Scientist: The target is a LytTR family DNA-binding domain-containing protein from Flavobacterium.

Target sequence: MQINKNRKSFILCVKSYGDHRYIDSNEICYFQADNNSTDIHLKNGEMITAFKTLKHFETVLSNPFIRIHNSYIVNRNYISRIHTGNSLCYIKKTTIKLPFSKSYKANVDFIISEFANENYIET

Starting minibinder: NEEERMLRRIREALERFRERMREFRRERRGEEGEEAERAERRFLIMAIAEVFREVPEEYERLAARMLSRAVAEEVPDVEVKFIEQ

Computed backbone of the complex, before any changes:
């Protein structure tokens, strides 16, 4: 049996437009702020809106989720490369590029250090 | 009173939840690996959804707190994070 003990998957139960949504954390690429709500972006392209702020999610989410911008929390497992010169974080198997900001430098540096053997770092 | 009646309804829904999880784990005794873990998570999601179908909307926050404890007791290897309004 092969168990990856370092993966802390969880089930996220959110209410979206009156429906409860149950999301395996392994399916989430990133969270995006949208006014007073948060859009949850899944690997299959689906988007689920939760009526809580990104700050609220920051307080309840754990590894592998990390905040990189006032508007974004990213799943480290879905980062394909980090371009430091343009301050962009690229999402695996998509054309999506998320900005990261100076305010979250410590978090981005952490991602880079943990991503050492597979990171793209461009200046 | 109304709150006490609702607490009783939630407890009854949670008891059905616990029984469903115990039966599932009994029937799946010895199963391991990624497929077994995915099946358990899917079944857990279905069992959780059933609890919320039995609870009025205004009591969902209370039910979520009580259900969180039940999940931790019955399925300690799976974490569920409830994001409430």
């Amino acid at each position: 049996m092969q168990i990856n003990k370092n993966r802390k998957s969880f089930i996220l139960c959110v209410k979206s437009y009156g429906d409860h949504r149950y999301i395996d954390s392994n399916e989430i690429c990133y969270f995006q702020a949208d006014n007073n709500s948060t859009d949850i972006h899944l690997k299959n392209g689906e988007m689920i809106t939760a009526f809580k702020t990104l700050k609220h999610f920051e307080t309840v989410l754990s590894n592998p989720f990390i905040r990189i911008h006032n508007s974004y929390i990213v799943n480290r497992n879905y980062i394909s490369r980090i371009h430091t010169g343009n301050s962009l974080c690229y999402i695996k198997k998509t054309t999506i590029k998320l900005p990261f900001s100076k305010s979250y430098k410590a978090n981005v540096d952490f991602i880079i250090s943990e991503f050492a053997n597979e990171n793209y770092i461009e200046t | 009173n109304e709150e006490e009646r609702m607490l009783r309804r939630i407890r009854e829904a949670l008891e059905r939840f616990r029984e469903r999880m115990r039966e599932f784990r009994r029937e799946r005794r010895g199963e391991e690996g990624e497929e077994a873990e995915r099946a358990e998570r899917r079944f857990l999601i279905m069992a959780i959804a059933e609890v919320f179908r039995e609870v009025p909307e205004e009591y969902e926050r209370l039910a979520a707190r009580m259900l969180s404890r039940a999940v931790a007791e019955e399925v300690p290897d799976v974490e569920v994070k409830f994001i409430e309004q």

Colleague: Every structure and every effect on binding here is a computational prediction, not a measurement.

Scientist: The binder's Glu60 forms a salt bridge with target Lys15 and rests against His20. How does a mutant with leucine there stack up against the starting design?

Colleague: Behind it in predicted binding. Leucine only grazes His20 and has no charge to offer Lys15, which probably explains the drop.

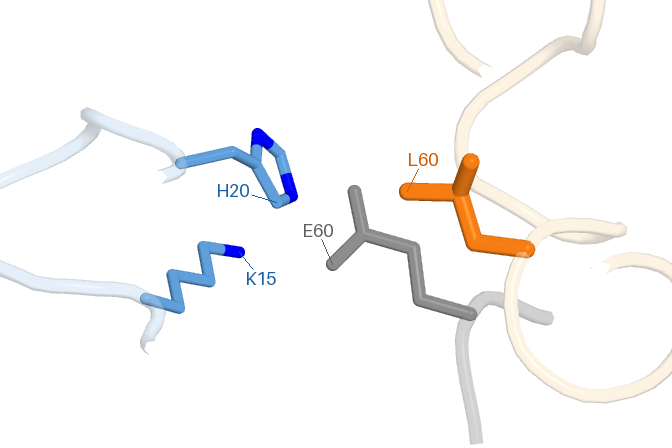
Leucine in place of Glu60 near Lys15 and His20, with the old side chain gray, the new one orange and target residues blue. In every panel, a dashed line is a polar contact in that particular model; the discussion ignores those that don't recur across predictions.

Scientist: Take glutamine in place of Glu60 with arginine in place of Lys81, which touches target Phe10 and hydrogen-bonds to the backbones of Ile11, Cys13 and Val60. What happens to predicted affinity?

Colleague: It falls sharply, and no reliable pose emerges. Losing the negative charge may contribute, but the two mutations can't be separated.

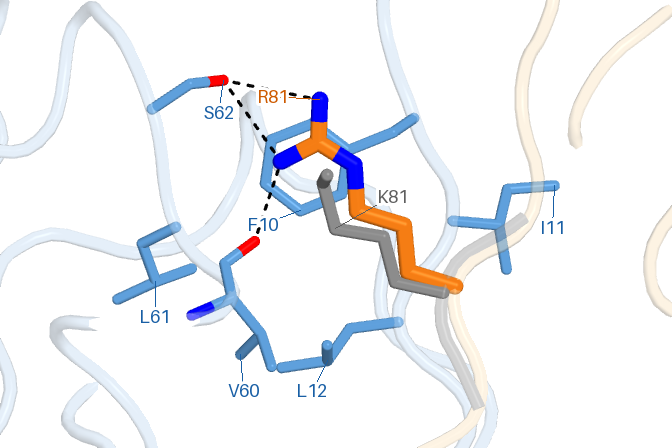
Arginine in place of Lys81, with target Phe10, Ile11, Leu12 and Val60.

Scientist: The binder's Phe82 lies against target Cys13. With tyrosine there, is modelled binding tighter or looser?

Colleague: Neither; it's about the same. Tyrosine just brushes Cys13 and Lys15, so the hydroxyl seems to add little. The starting design remains the current lead.

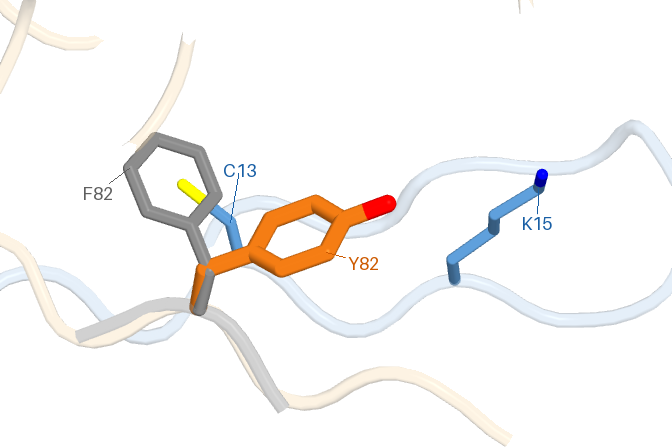
Tyrosine in place of Phe82, with target Cys13 and Lys15.

Scientist: Ile83, on the binder's strand, sits among target Leu12, Val14, Lys52, Phe57 and Val60, and pairs with Cys13's backbone. How does histidine there compare?

Colleague: Far behind in predicted binding, with no dependable pose. A polar ring probably suits this largely greasy pocket poorly.

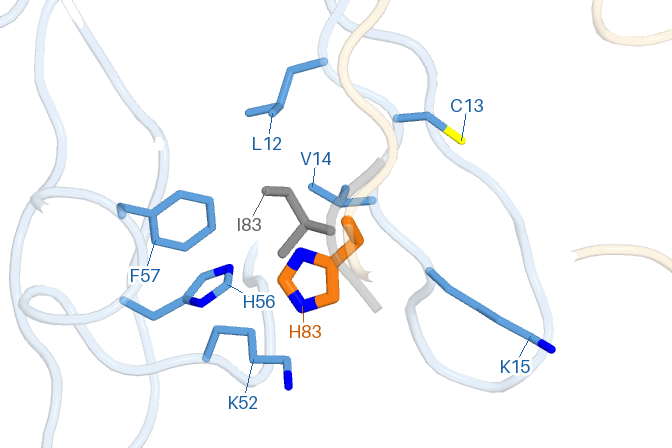
Histidine in place of Ile83, with target Leu12, Val14, Lys52 and Phe57.

Scientist: Glu37, in the binder's second helix, has no stable target contact. What does leucine there do to affinity?

Colleague: It's predicted to raise it, so this mutant becomes the current lead. Leucine makes no lasting contact either, so the interface doesn't explain the gain. It might stabilize the helix.

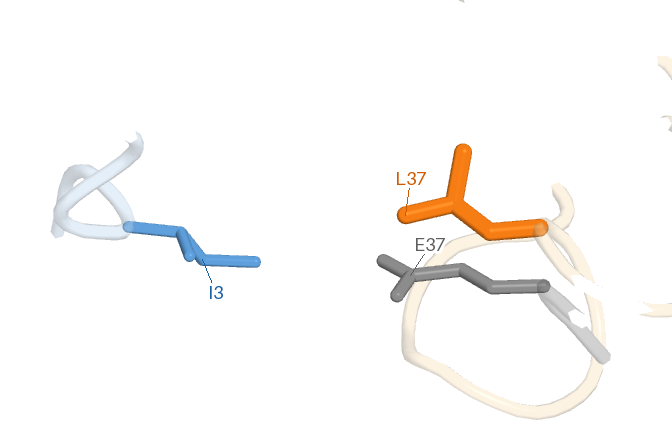
Leucine in place of Glu37, with target Ile3.

Scientist: The binder's strand residue Val80 leans on target Ile11. Should asparagine there bind more tightly or more loosely?

Colleague: Much more loosely, by prediction, and the pose is uncertain. Asparagine is polar and less suited to strands, so it may weaken both packing and strand pairing.

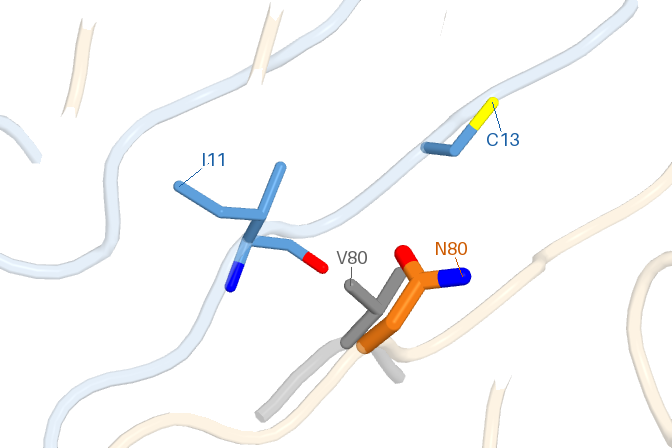
Asparagine in place of Val80, with target Ile11 and Cys13.

Scientist: How about asparagine in place of Ile48, which presses on target Tyr22 from the second helix?

Colleague: Its computed binding is far behind the current lead's. Asparagine scarcely reaches Tyr22, suggesting that the ring needs a nonpolar partner here.

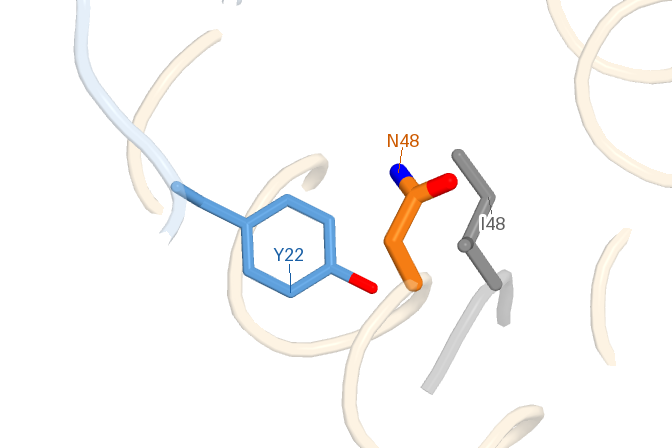
Asparagine in place of Ile48, with target Tyr22.

Scientist: Back to Lys81, beside target Phe10 and bonded to the backbones of Ile11, Cys13 and Val60. What does isoleucine there do to affinity?

Colleague: It raises predicted affinity, and joins Leu37 in the current lead. Isoleucine gives up the bond to Val60 but keeps the strand pairing and nestles against Phe10, Leu12 and Val60. A branched, strand-favoring side chain likely suits that hydrophobic patch.

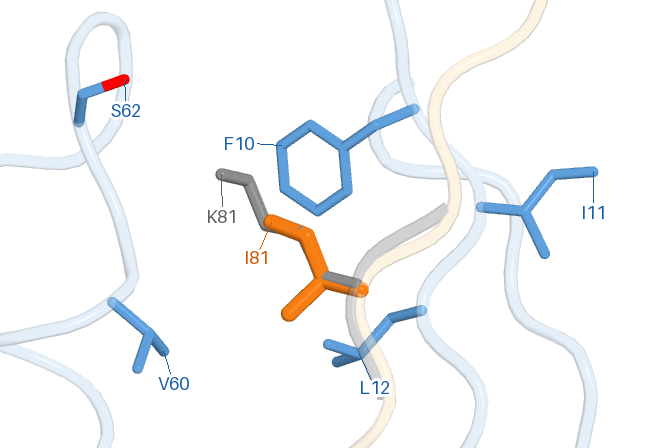
Isoleucine in place of Lys81, with target Phe10, Ile11, Leu12 and Val60.

Scientist: The binder's Phe52 touches target His20, while Glu84 hydrogen-bonds to His20 and, through backbone, to Lys52. Is binding tighter or looser with methionine in place of Phe52 and phenylalanine in place of Glu84?

Colleague: It's predicted to be about equal, so neither is kept. Methionine skims target Lys15 and Tyr22, and phenylalanine settles against Lys15. The new packing may offset the lost hydrogen bonds.

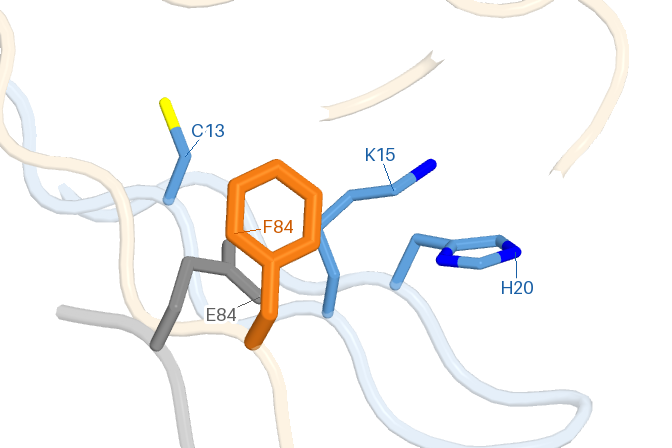
Phenylalanine in place of Glu84, with target Cys13, Lys15 and His20.

Scientist: Next is glycine in place of Ala72, which has no steady target contact, with asparagine in place of Gln85, which touches target Lys15 and Phe51 and bonds to Lys15's backbone. How does that stack up?

Colleague: Behind the current lead in modelled binding. Asparagine hydrogen-bonds to target Lys15, Ser16, Thr49 and Phe51, but the binder's Phe52 and Glu60 leave His20. Glycine may loosen the third helix, though either mutation could be responsible.

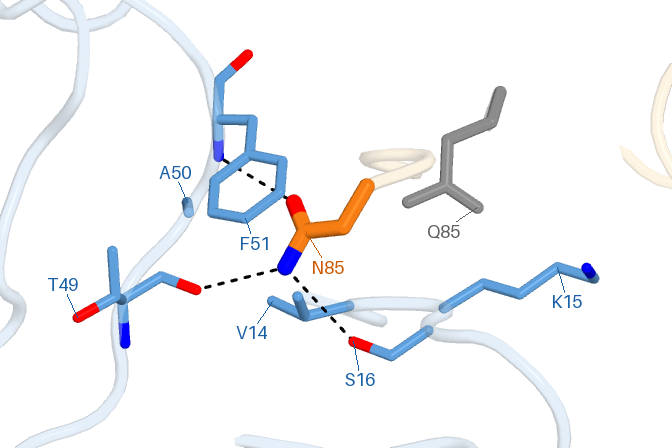
Asparagine in place of Gln85, with target Lys15, Ser16, Thr49 and Phe51, the old binder overlaid on the new pose.

Scientist: Take glutamate in place of Phe52, the neighbor of target His20, and threonine in place of Glu79, which touches target Phe10 and pairs with Ile11's backbone. What happens to affinity?

Colleague: The prediction is that it drops. Threonine keeps those contacts and adds a backbone bond to Ser9. Glu52 hydrogen-bonds to target Tyr22 and forms a salt bridge with Lys15, while the binder's Glu57 and Glu60 lose theirs. The acids may be competing, but neither mutation is isolated.

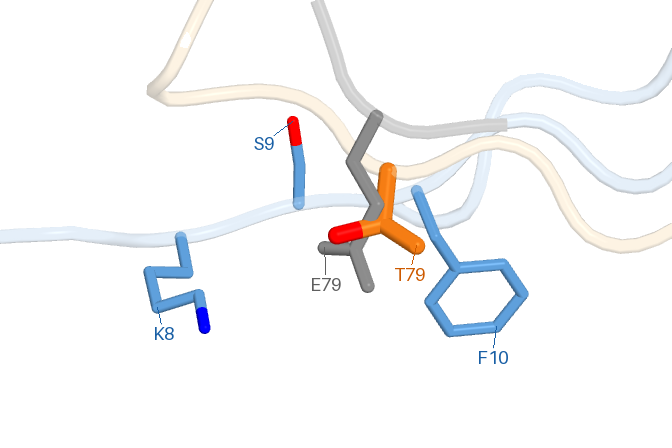
Threonine in place of Glu79, with target Lys8, Ser9 and Phe10.

Scientist: With alanine in place of Glu60, the partner of target Lys15 and His20, is binding tighter or looser?

Colleague: Far looser, as modelled. Alanine hardly touches Lys15, and Glu57's salt bridge goes too. As with leucine, the missing charge is the likely cause.

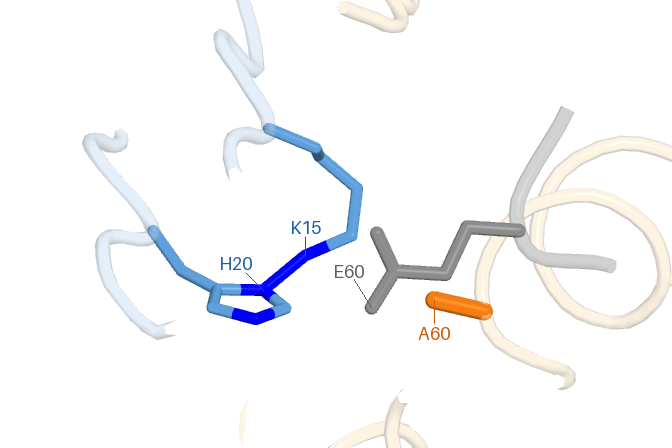
Alanine in place of Glu60, with target Lys15 and His20.

Scientist: Met6, in the binder's first helix, makes no consistent target contact. How does isoleucine there compare?

Colleague: Far behind in predicted binding. It makes none either, yet the binder's Phe52 and Glu84 lose contacts with target His20. The cause is unclear; a branched side chain might disturb helix packing.

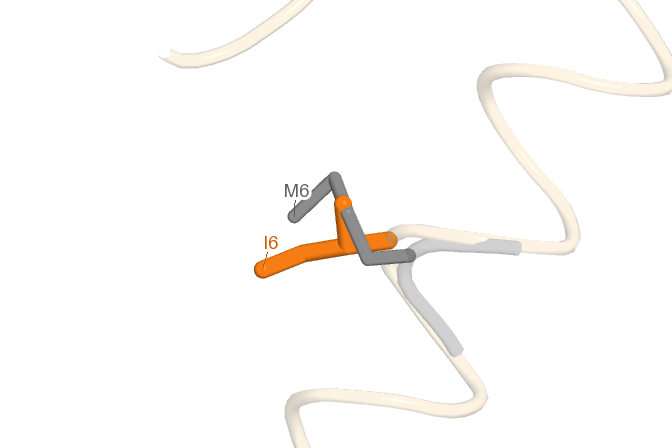
Isoleucine in place of Met6, with the old binder overlaid on the new pose and no target residue close enough to draw.

Scientist: The binder's Ile45 touches target Ile11 and Tyr22, and Val80 touches Ile11. What do leucine in place of Ile45 and lysine in place of Val80 do to affinity?

Colleague: They lower predicted affinity greatly, and the pose shifts. Leucine keeps both partners, while lysine holds Ile11 only through the backbone. Together with the asparagine mutant, that suggests position 80 needs to be nonpolar, though leucine may contribute.

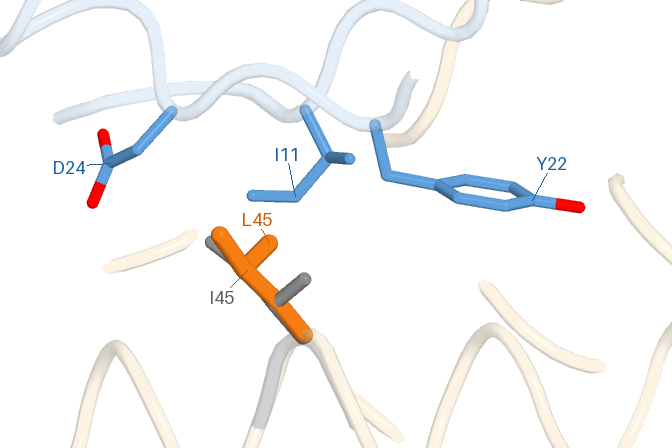
Leucine in place of Ile45, with target Ile11, Tyr22 and Asp24, the old binder overlaid on the new pose.

Scientist: Asp77, in the loop before the binder's strand, just grazes target Lys8. Would glycine there bind more tightly or more loosely?

Colleague: Much more loosely, in the prediction. Glycine gains a backbone bond to target Ser9, but the binder's Arg41 slips off Ile11, and Phe52 and Glu60 off His20. A floppier loop may position the strand less well.

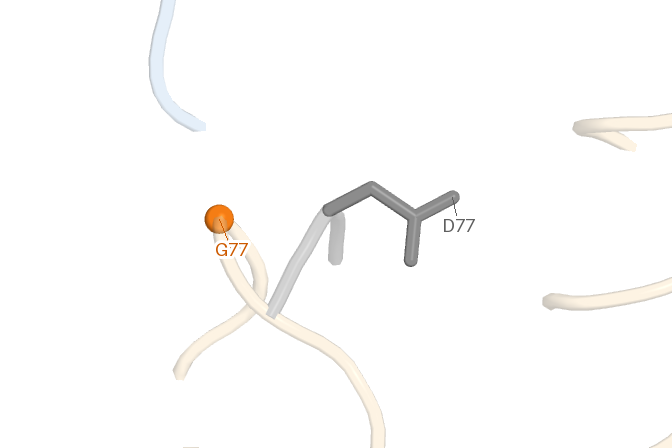
Glycine in place of Asp77, with the old binder overlaid on the new pose and no target residue close enough to draw.

Scientist: Glu57, in the binder's third helix, forms a salt bridge with target Lys15. Where does leucine there stand?

Colleague: Far behind the current lead in computed binding. Leucine finds target Tyr17, but that apparently can't make up for the charge pairing.

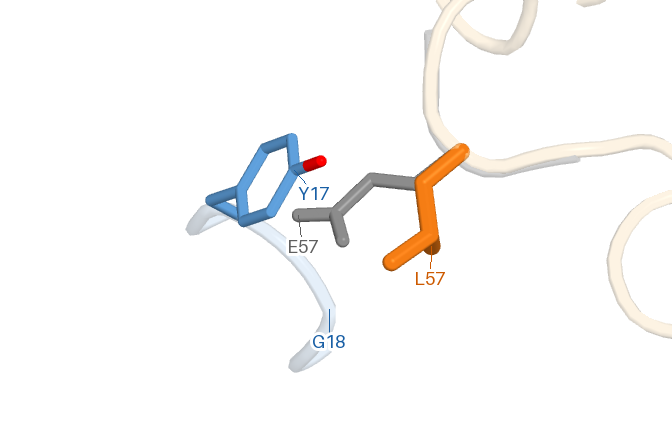
Leucine in place of Glu57, with target Tyr17 and Gly18.

Scientist: Consider leucine in place of Phe52, against target His20, with arginine in place of Gln85, against target Lys15 and Phe51. What does that do to affinity?

Colleague: It's predicted to rise, and both mutations are kept. Leucine stays on His20, arginine lies against Phe51, and the binder's Glu84 now packs against His20 too. The smaller leucine may make room there, but the credit can't be divided.

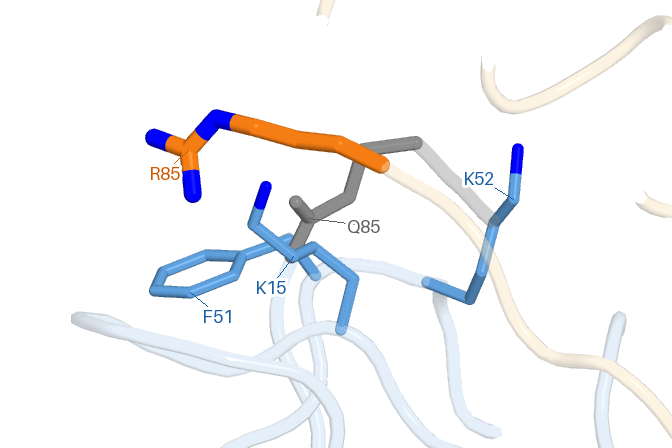
Arginine in place of Gln85, with target Lys15, Phe51 and Lys52.

Scientist: Which design comes out best overall?

Colleague: That last mutant, carrying Leu37, Leu52, Ile81 and Arg85. Its interface is confidently modelled, and its predicted binding is far better than the starting design's.

Final sequence: NEEERMLRRIREALERFRERMREFRRERRGEEGEEALRAERRFLIMAIAEVLREVPEEYERLAARMLSRAVAEEVPDVEVIFIER

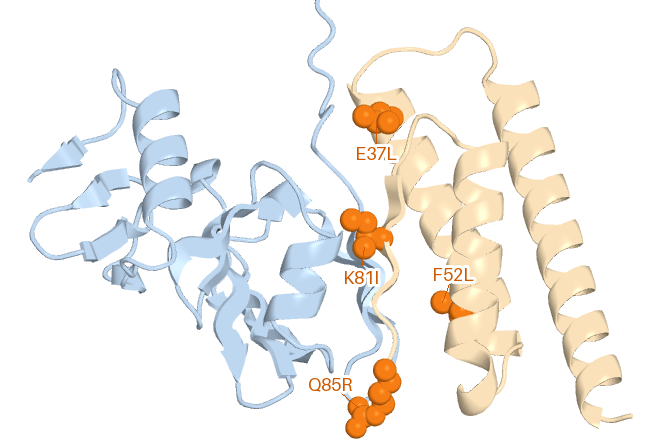
The final complex, with the target pale blue, the binder pale orange and side chains that differ from the start as orange spheres.

Scientist: So what does this target want from a binder?

Colleague: The predictions favor a strand, binder positions 79 to 83, paired with the target's backbone from Ile11 to Lys15. Its side chains do best branched and nonpolar: Val80 on target Ile11, Ile81 on Phe10, Leu12 and Val60, and Ile83 among Leu12, Val14 and Phe57. Position 82 accepts phenylalanine or tyrosine.

From the binder's helices, they favor nonpolar Ile45 and Ile48 against target Tyr22, Leu52 against His20, and acids at 57 and 60 near Lys15, although only Glu60 keeps that salt bridge in the final model. The binder's Arg41 also pairs with target Asp24.

They disfavor polar replacements at 48, 80 and 83, removing either acid, and glycine at 77. Positions off the interface need care too: leucine at 37 improves predicted binding, while isoleucine at 6 sharply weakens it.